# Nanobody variants against a bacterial glycerophosphoryl diester phosphodiesterase

The starting design is a 118-residue nanobody that sits against a helical face and neighbouring loops of its target, a bacterial glycerophosphoryl diester phosphodiesterase. Every structure and outcome here comes from computational prediction, with no laboratory measurement.

Target sequence: MQIIAHRGASGDYPENTLLAIEQAVLQGADAVEIDVFAVDGELIVIHDHHLARTTNGSGSIYQHSLAQLQQLDAGRGQRIPTLWQVLQLLAPTTLWLNIELKGDNTVAPLLSLLKRAERELQFDVNRLLISSFNHHLLAALKQQQPALKLGALTASLAIDYAAFARQLNAYSVNCDVSFINQAFVADAKARGLKVYVYTVDQADDIARMAEYGVDGIFSNYPARSRQQLAAQP

Starting design: EVQLVESGGGVVQPGGSLRLSCAASGFTLSLYFMYWYRQAAGIERELIATIGILGYLWYVDSVKGRFTISRDNSENTMYLQMNSLRAEDTGLYYCARGRTYSRGILYWGQGTLVTVSS

Structure prediction before any mutation:
């Protein structure tokens, strides 16, 4: 079972910052998950489209220029990163990267940036999972770049379980720890899908995910979750 | 050619200090995650300290507060400052360059011996 650092090592460090992402590498995560929006043709790394929860700024990200956003403090003197900066940091590591698309205008700049990363950083597309709750973005990506691994996110337990992820020809189904059960995992596996579960930080939930045979968990505490997983019989 | 050369090992009394050096050649040290390992007689190598590309640090609990990892990018050299040394710190100390996705192997130095004896 893989451990994916949710917004980096965000339990102890400012989420979606280079500090939290580097800490995830140092703490032995298998992967990092980040959230992206497009502003001025650049992909920026932030979870909310409003600034107040994680920065010293206010209002919407879309009410600011990229230059203004880059001056904000995203916690402990960290800046809002660009996706390029995250790719540069992770390129000389073994980690894979889950990129969650948040904005409707993210597909074209993502595809352009990933071509640059393959060329300039030798960042293999097999190291990537592109996820979204907006399955229309995933369908557009699959049509333009069929080799990309897609993660179909859900916040609901569908009556036909993981059928929507198979319909998208996704690599994985990414679901909430609060409703996952063995029947869902069995259905997803029968469809040839990987199962990733968010957000799993509690020892009893980690044990339950290992028992279900899920392929990975999103955790805010990658080192702690690694220790809890290693303690399993 | 990637090469790592450790130096600064020696014999020291308990409570003493040593500074280890890891000189890198064939690559730019600051572009990689870099590690210190140690190996006591009859046991496997233990990861003890790591420095990231952005300069953030990690230590195993047994050395935390006593050891400090650092680097000098102008000299392409990594250091391990070891204070308050204990008999349990005796062993061979290795520096290593982290694995990458395209290169699934660690690159190792030859090691430097640290002996803590009363």
């Amino acid at each position: 079972m893989q451990i994916i650092a949710h917004r980096g090592a965000s339990g102890d460090y400012p989420e979606n910052t280079l500090l939290a992402i580097e800490q995830a590498v140092l703490q032995g995560a298998d992967a990092v998950e980040i959230d992206v929006f497009a502003v001025d043709g650049e992909l920026i790394v932030i979870h909310d489209h409003h600034l107040a929860r994680t920065t010293n700024g206010s209002g919407s990200i879309y009410q600011h220029s990229l230059a203004q956003l880059q001056q904000l403090d995203a916690g402990r003197g960290q800046r809002i990163p660009t996706l390029w900066q995250v790719l540069q940091l992770l390129a000389p590591t073994t980690l894979w990267l889950n990129i969650e698309l948040k904005g409707d205008n993210t597909v074209a700049p993502l595809l352009s940036l990933l071509k640059r990363a393959e060329r300039e950083l030798q960042f293999d597309v097999n190291r990537l999972l592109i996820s979204s709750f907006n399955h229309h973005l995933l369908a557009a990506l699959k049509q333009q770049q069929p080799a990309l691994k897609l993660g179909a996110l859900t916040a609901s337990l569908a009556i036909d379980y993981a059928a929507f992820a198979r319909q998208l020809n996704a690599y994985s189904v990414n679901c909430d720890v609060s409703f996952i059960n063995q029947a869902f995992v069995a259905d997803a596996k029968a469809r040839g899908l990987k199962v990733y579960v968010y957000t799993v930080d509690q020892a009893d939930d980690i044990a339950r995910m290992a028992e279900y045979g899920v392929d990975g968990i999103f955790s805010n505490y990658p080192a702690r979750s690694r220790q809890q997983l290693a303690a399993q019989p | 050619e990637v090469q790592l050369v450790e130096s600064g090992g020696g014999v020291v009394q308990p409570g003493g200090s040593l500074r280890l050096s890891c000189a890198a050649s064939g690559f730019t040290l600051s572009l990689y995650f870099m590690y210190w390992y140690r190996q006591a007689a009859g046991i496997e190598r233990e990861l003890i300290a790591t420095i990231g590309i952005l300069g953030y640090l990690w230590y195993v609990d047994s050395v935390k507060g006593r050891f400090t990892i650092s680097r000098d990018n102008s000299e392409n050299t990594m250091y391990l400052q070891m204070n308050s040394l204990r008999a349990e710190d005796t062993g061979l100390y290795y520096c290593a360059r982290g694995r990458t996705y395209s290169r699934g192997i660690l690159y190792w130095g030859q090691g430097t011996l640290v002996t803590v004896s009363s």

Residues are numbered sequentially along each chain, not by an antibody scheme. In the binder's CDR2 loop, I53, L54, G55 and Y56 hydrogen-bond through their backbone to target E22. Binder residues F33, T50 and W58 gather around target L26, while T100 and Y101 of CDR3 meet the target loop carrying P92 and T93. Each trial mutates the running best, which is initially the starting design.

## The loops around target E22 and T93

Trial 1 makes the mutation G52Y at a CDR2 glycine that only grazes target E22 and L26. In this binder, G52Y is predicted to reduce binding sharply, and it is dropped. The variant cannot be placed reliably on the target. An aromatic ring probably has no room where the loop approaches the helix.

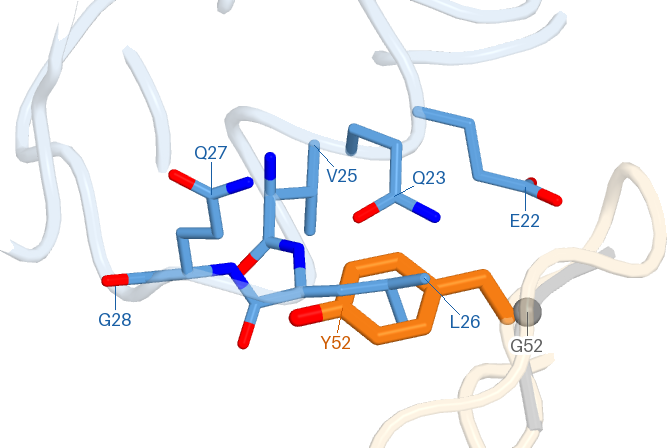
G52Y laid onto the earlier pose near target E22, V25 and L26, with the old side chain gray, the new one orange and target residues blue. Here and below, any dashes link polar atoms that lie close in one sampled model; the text goes by what most predictions agree on, which may be fewer bonds.

Trial 2 combines L54D and Y101N. Binder L54 lies against target L18, E22 and L89, while Y101 rests on target R127 and shares a backbone hydrogen bond with T93. Modelled with the target, the variant is seemingly a much weaker binder and is set aside. No dependable pose emerges. Aspartate would put a negative charge beside E22 and the leucines, although the loss of the tyrosine ring may also contribute.

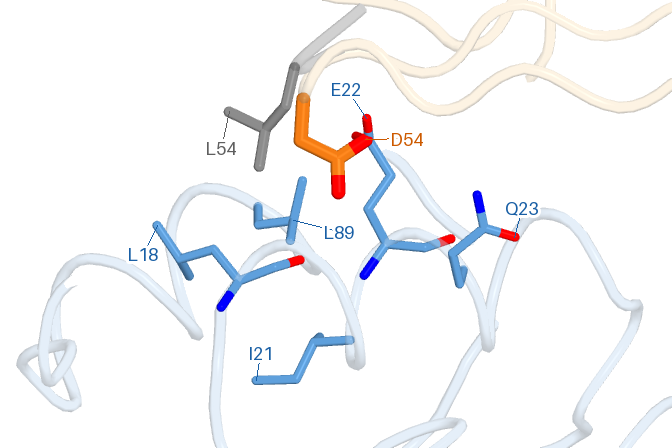
L54D laid onto the earlier pose, with target L18, E22 and L89.

Trial 3 pairs Y32L with Y56M. Binder Y32 has no persistent target contact, whereas Y56 leans on target L19 and E22 and hydrogen-bonds to Q78. Carrying both mutations, the binder is predicted to be far weaker than the running best, which stays in place. Its position on the target is uncertain. Methionine lacks the ring and hydroxyl that seem to suit this site, but an effect of Y32L on CDR1 cannot be excluded.

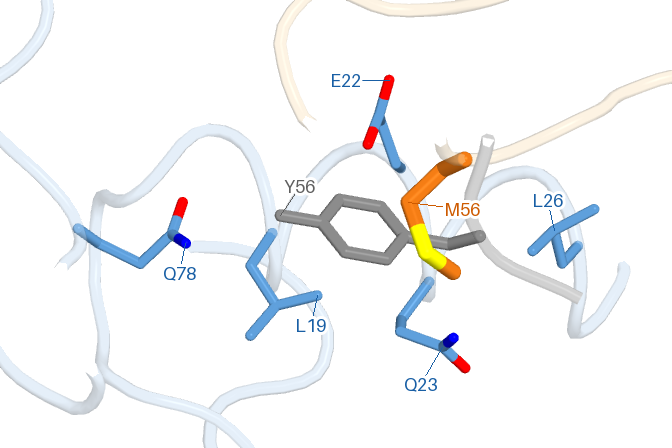
Y56M beside target L19, E22 and Q78.

## CDR2 along the helix from target E22 to Q27

Trial 4 introduces W58Y where the binder's tryptophan lies on target L26. The mutation boosts predicted binding, and the variant becomes the running best. Y58 keeps L26 and adds target Q27, while binder Y101 gains contact with target T94. A smaller, more polar ring may fit better where a leucine adjoins a glutamine.

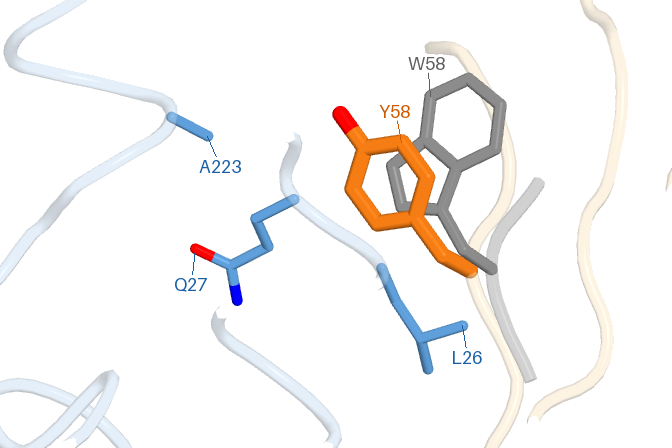
W58Y with target L26, Q27 and A223.

Trial 5 tests G55K at a glycine whose backbone bonds to target E22. The modelled variant appears to bind far more weakly and is not kept. It has no well-defined placement. Glycine allows backbone angles that lysine disfavors, so the mutation may distort the turn around E22.

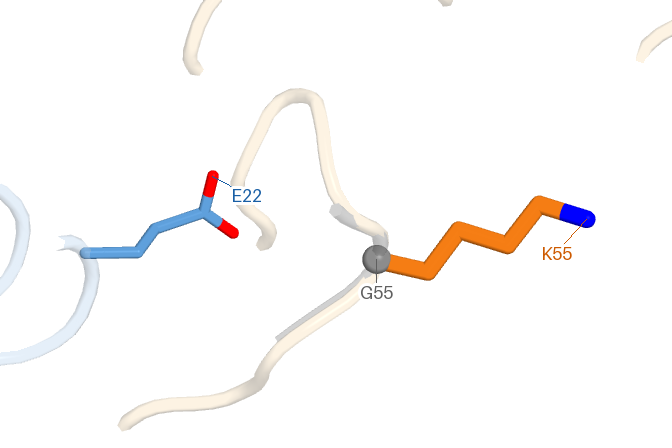
G55K next to target E22.

Trial 6 joins T50W and Y56L. Binder T50 touches target L26, and Y56 engages target L19, E22 and Q78. With this pair, the binder is expected to be much weaker than the running best, and both mutations are discarded. The complex is too uncertain to assign contacts. Tryptophan may crowd L26, and a leucine side chain cannot hydrogen-bond to Q78, but the two effects are not separated.

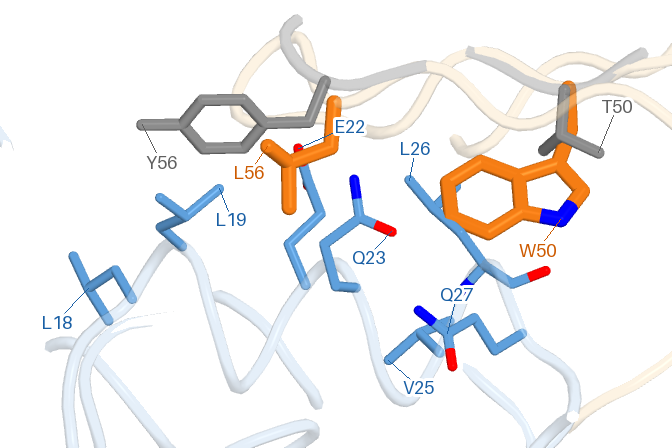
T50W and Y56L laid onto the earlier pose, near target L19, E22 and L26.

Trial 7 makes Y58V, replacing the tyrosine that spans target L26 and Q27. In this binder, the mutation greatly reduces predicted binding, so tyrosine stays. The variant does not settle into a reliable pose. Valine is probably too short to cover L26 as the aromatic residues do.

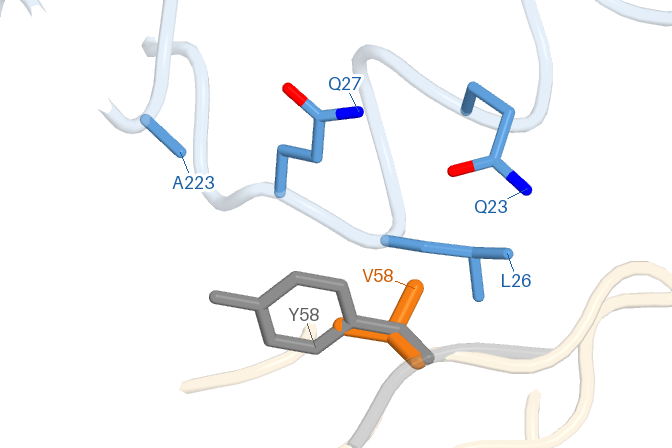
Y58V laid onto the earlier pose, facing target L26 and Q27.

Trial 8 introduces I53Q at a residue that rests on target P92 and bonds to E22 through its backbone. Modelled in complex, the variant is seemingly a far weaker binder and is dropped. Its contacts cannot be trusted, but a polar amide is plausibly a poor substitute for isoleucine against the proline ring.

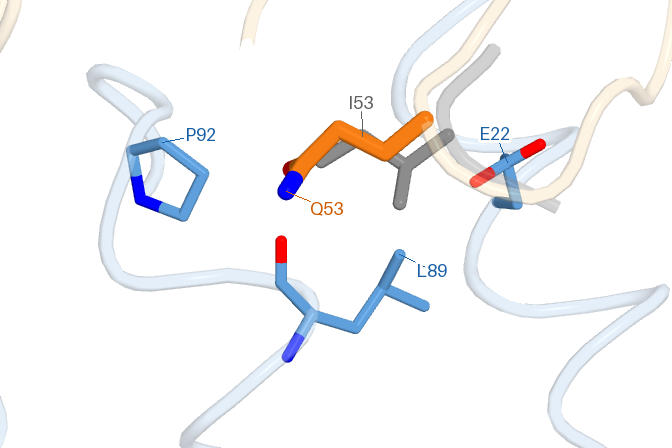
I53Q among target E22, L89 and P92.

## Contacts around target P92 and L26

Trial 9 tests R99P in CDR3, where the arginine only brushes target P92, T93 and T94. Carrying R99P, the binder is predicted to be stronger than the running best and replaces it. P99 sits against T94, and binder I53 now also reaches target L89. Proline may steady CDR3 while removing a flexible side chain that makes little contact.

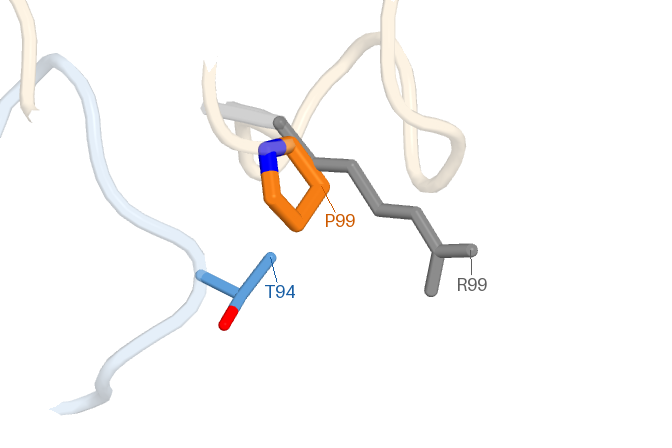
R99P beside target T94.

Trial 10 combines P99H and T100Y, at residues that touch target T94 and P92, respectively. Together they reduce computed binding greatly and are not retained. Y100 still meets P92, which H99 only skims. Binder Y58 gains target A223 and Y101 gains target Q122, but I53 loses L89, and Y101 loses both R127 and its backbone bond to T93. The larger side chains may push CDR3 out of register.

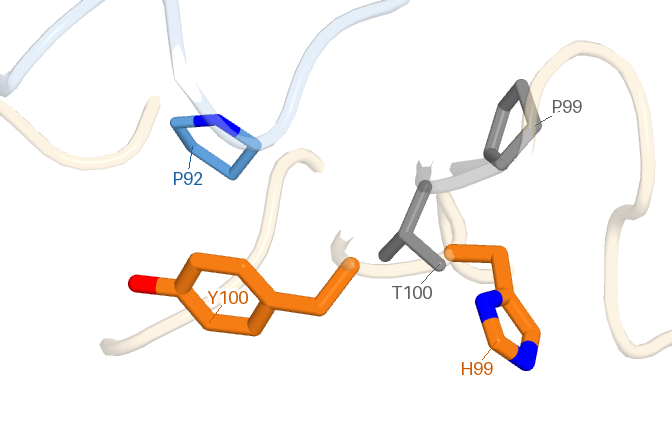
P99H and T100Y near target P92, with the old binder laid onto the new pose.

Trial 11 makes I53H. The isoleucine now lies against target L89 and P92, with its backbone still bonded to E22. The modelled variant seems a much weaker binder, and isoleucine stays. No credible pose results. Like glutamine, histidine probably matches this nonpolar patch poorly in both shape and polarity.

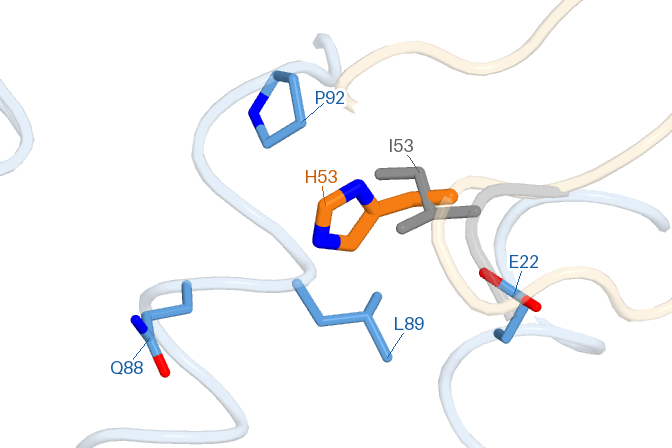
I53H with target E22, L89 and P92.

Trial 12 pairs L31S with Y58R. Binder L31 makes only glancing contact with target P92, and in the current model Y58 rests on target L26 alone. With both mutations, the binder is expected to be stronger than the running best, and both are carried forward. S31 remains marginal, while R58 contacts L26 and Q27. Arginine may lay its long stem over the leucine and its polar end near the glutamine, although neither mutation is tested alone.

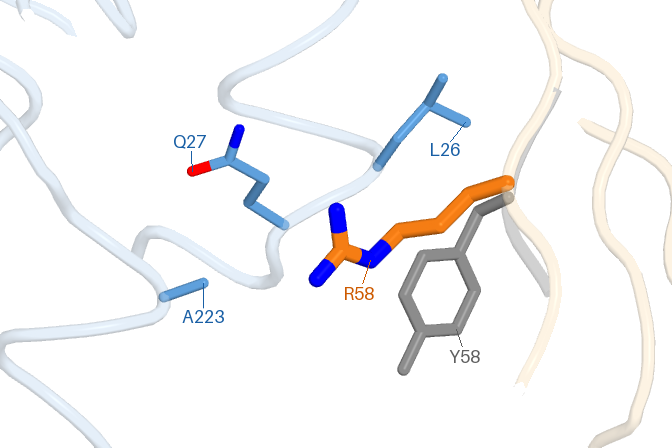
Y58R with target L26, Q27 and A223.

## CDR3 between target T94 and R127

Trial 13 introduces P99E and T100W where the binder meets target T94 and P92. In this binder, the pair is predicted to weaken binding severely and is discarded. The pose changes: E99 has no lasting contact, and W100 lies against target L95, W96, D124, N126 and R127. Losing proline, adding bulk or both may disfavor the earlier arrangement, and the new contacts apparently do not compensate.

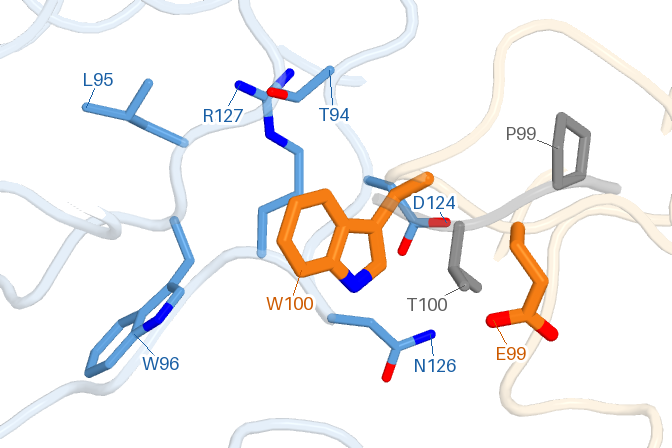
P99E and T100W near target T94, W96, D124 and R127, with the old binder laid onto the new pose.

Trial 14 combines P99Q and Y101N. Binder P99 touches target T94, while Y101 lies on target D124 and R127 and pairs its backbone with that of T93. Modelled with the target, the variant is seemingly a far weaker binder and is not kept. Q99 retains T94, but N101 trades the tyrosine's contacts for hydrogen bonds to R127 and the backbone of target Q122. These may be a poor exchange, and glutamine may also loosen the loop.

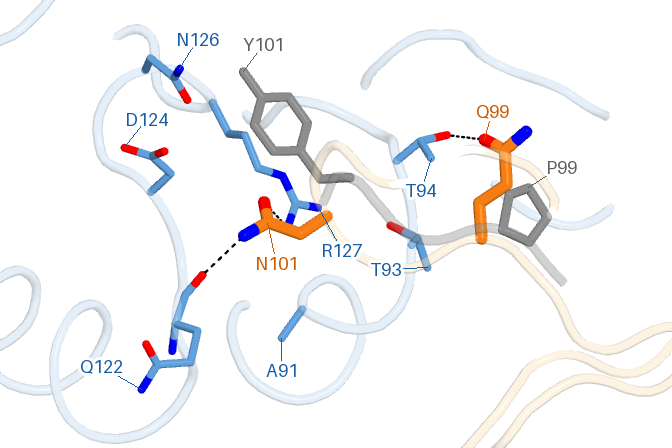
P99Q and Y101N with target T93, T94, Q122 and R127.

## The whole interface

The best design overall comes from trial 12. It differs from the start by L31S, W58R and R99P, and its predicted binding is far better, with a confidently modelled interface.

Final design: EVQLVESGGGVVQPGGSLRLSCAASGFTLSSYFMYWYRQAAGIERELIATIGILGYLRYVDSVKGRFTISRDNSENTMYLQMNSLRAEDTGLYYCARGPTYSRGILYWGQGTLVTVSS

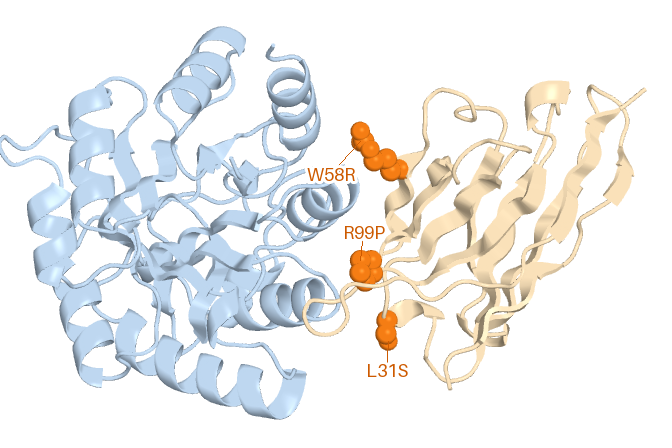
The final complex, with the target pale blue, the binder pale orange and the side chains of L31S, W58R and R99P as orange spheres.

The predictions favor a binder whose CDR2 backbone cradles target E22, with glycine at 52 and 55 and nonpolar isoleucine at 53 against target L89 and P92. Binder L54 and Y56 extend this surface, though their replacements are tested only in pairs. Target L26 is covered by binder F33, T50 and position 58, where a long side chain with a polar end, tyrosine or arginine, also reaches target Q27. In CDR3, the models favor proline at 99 and, on evidence from paired mutations, compact T100 and aromatic Y101 with its backbone bond to target T93. They disfavor large residues at the CDR2 glycines, polar residues at 53 and a short side chain at 58, and probably also negative charge at 54 and bulk at 50 or 100.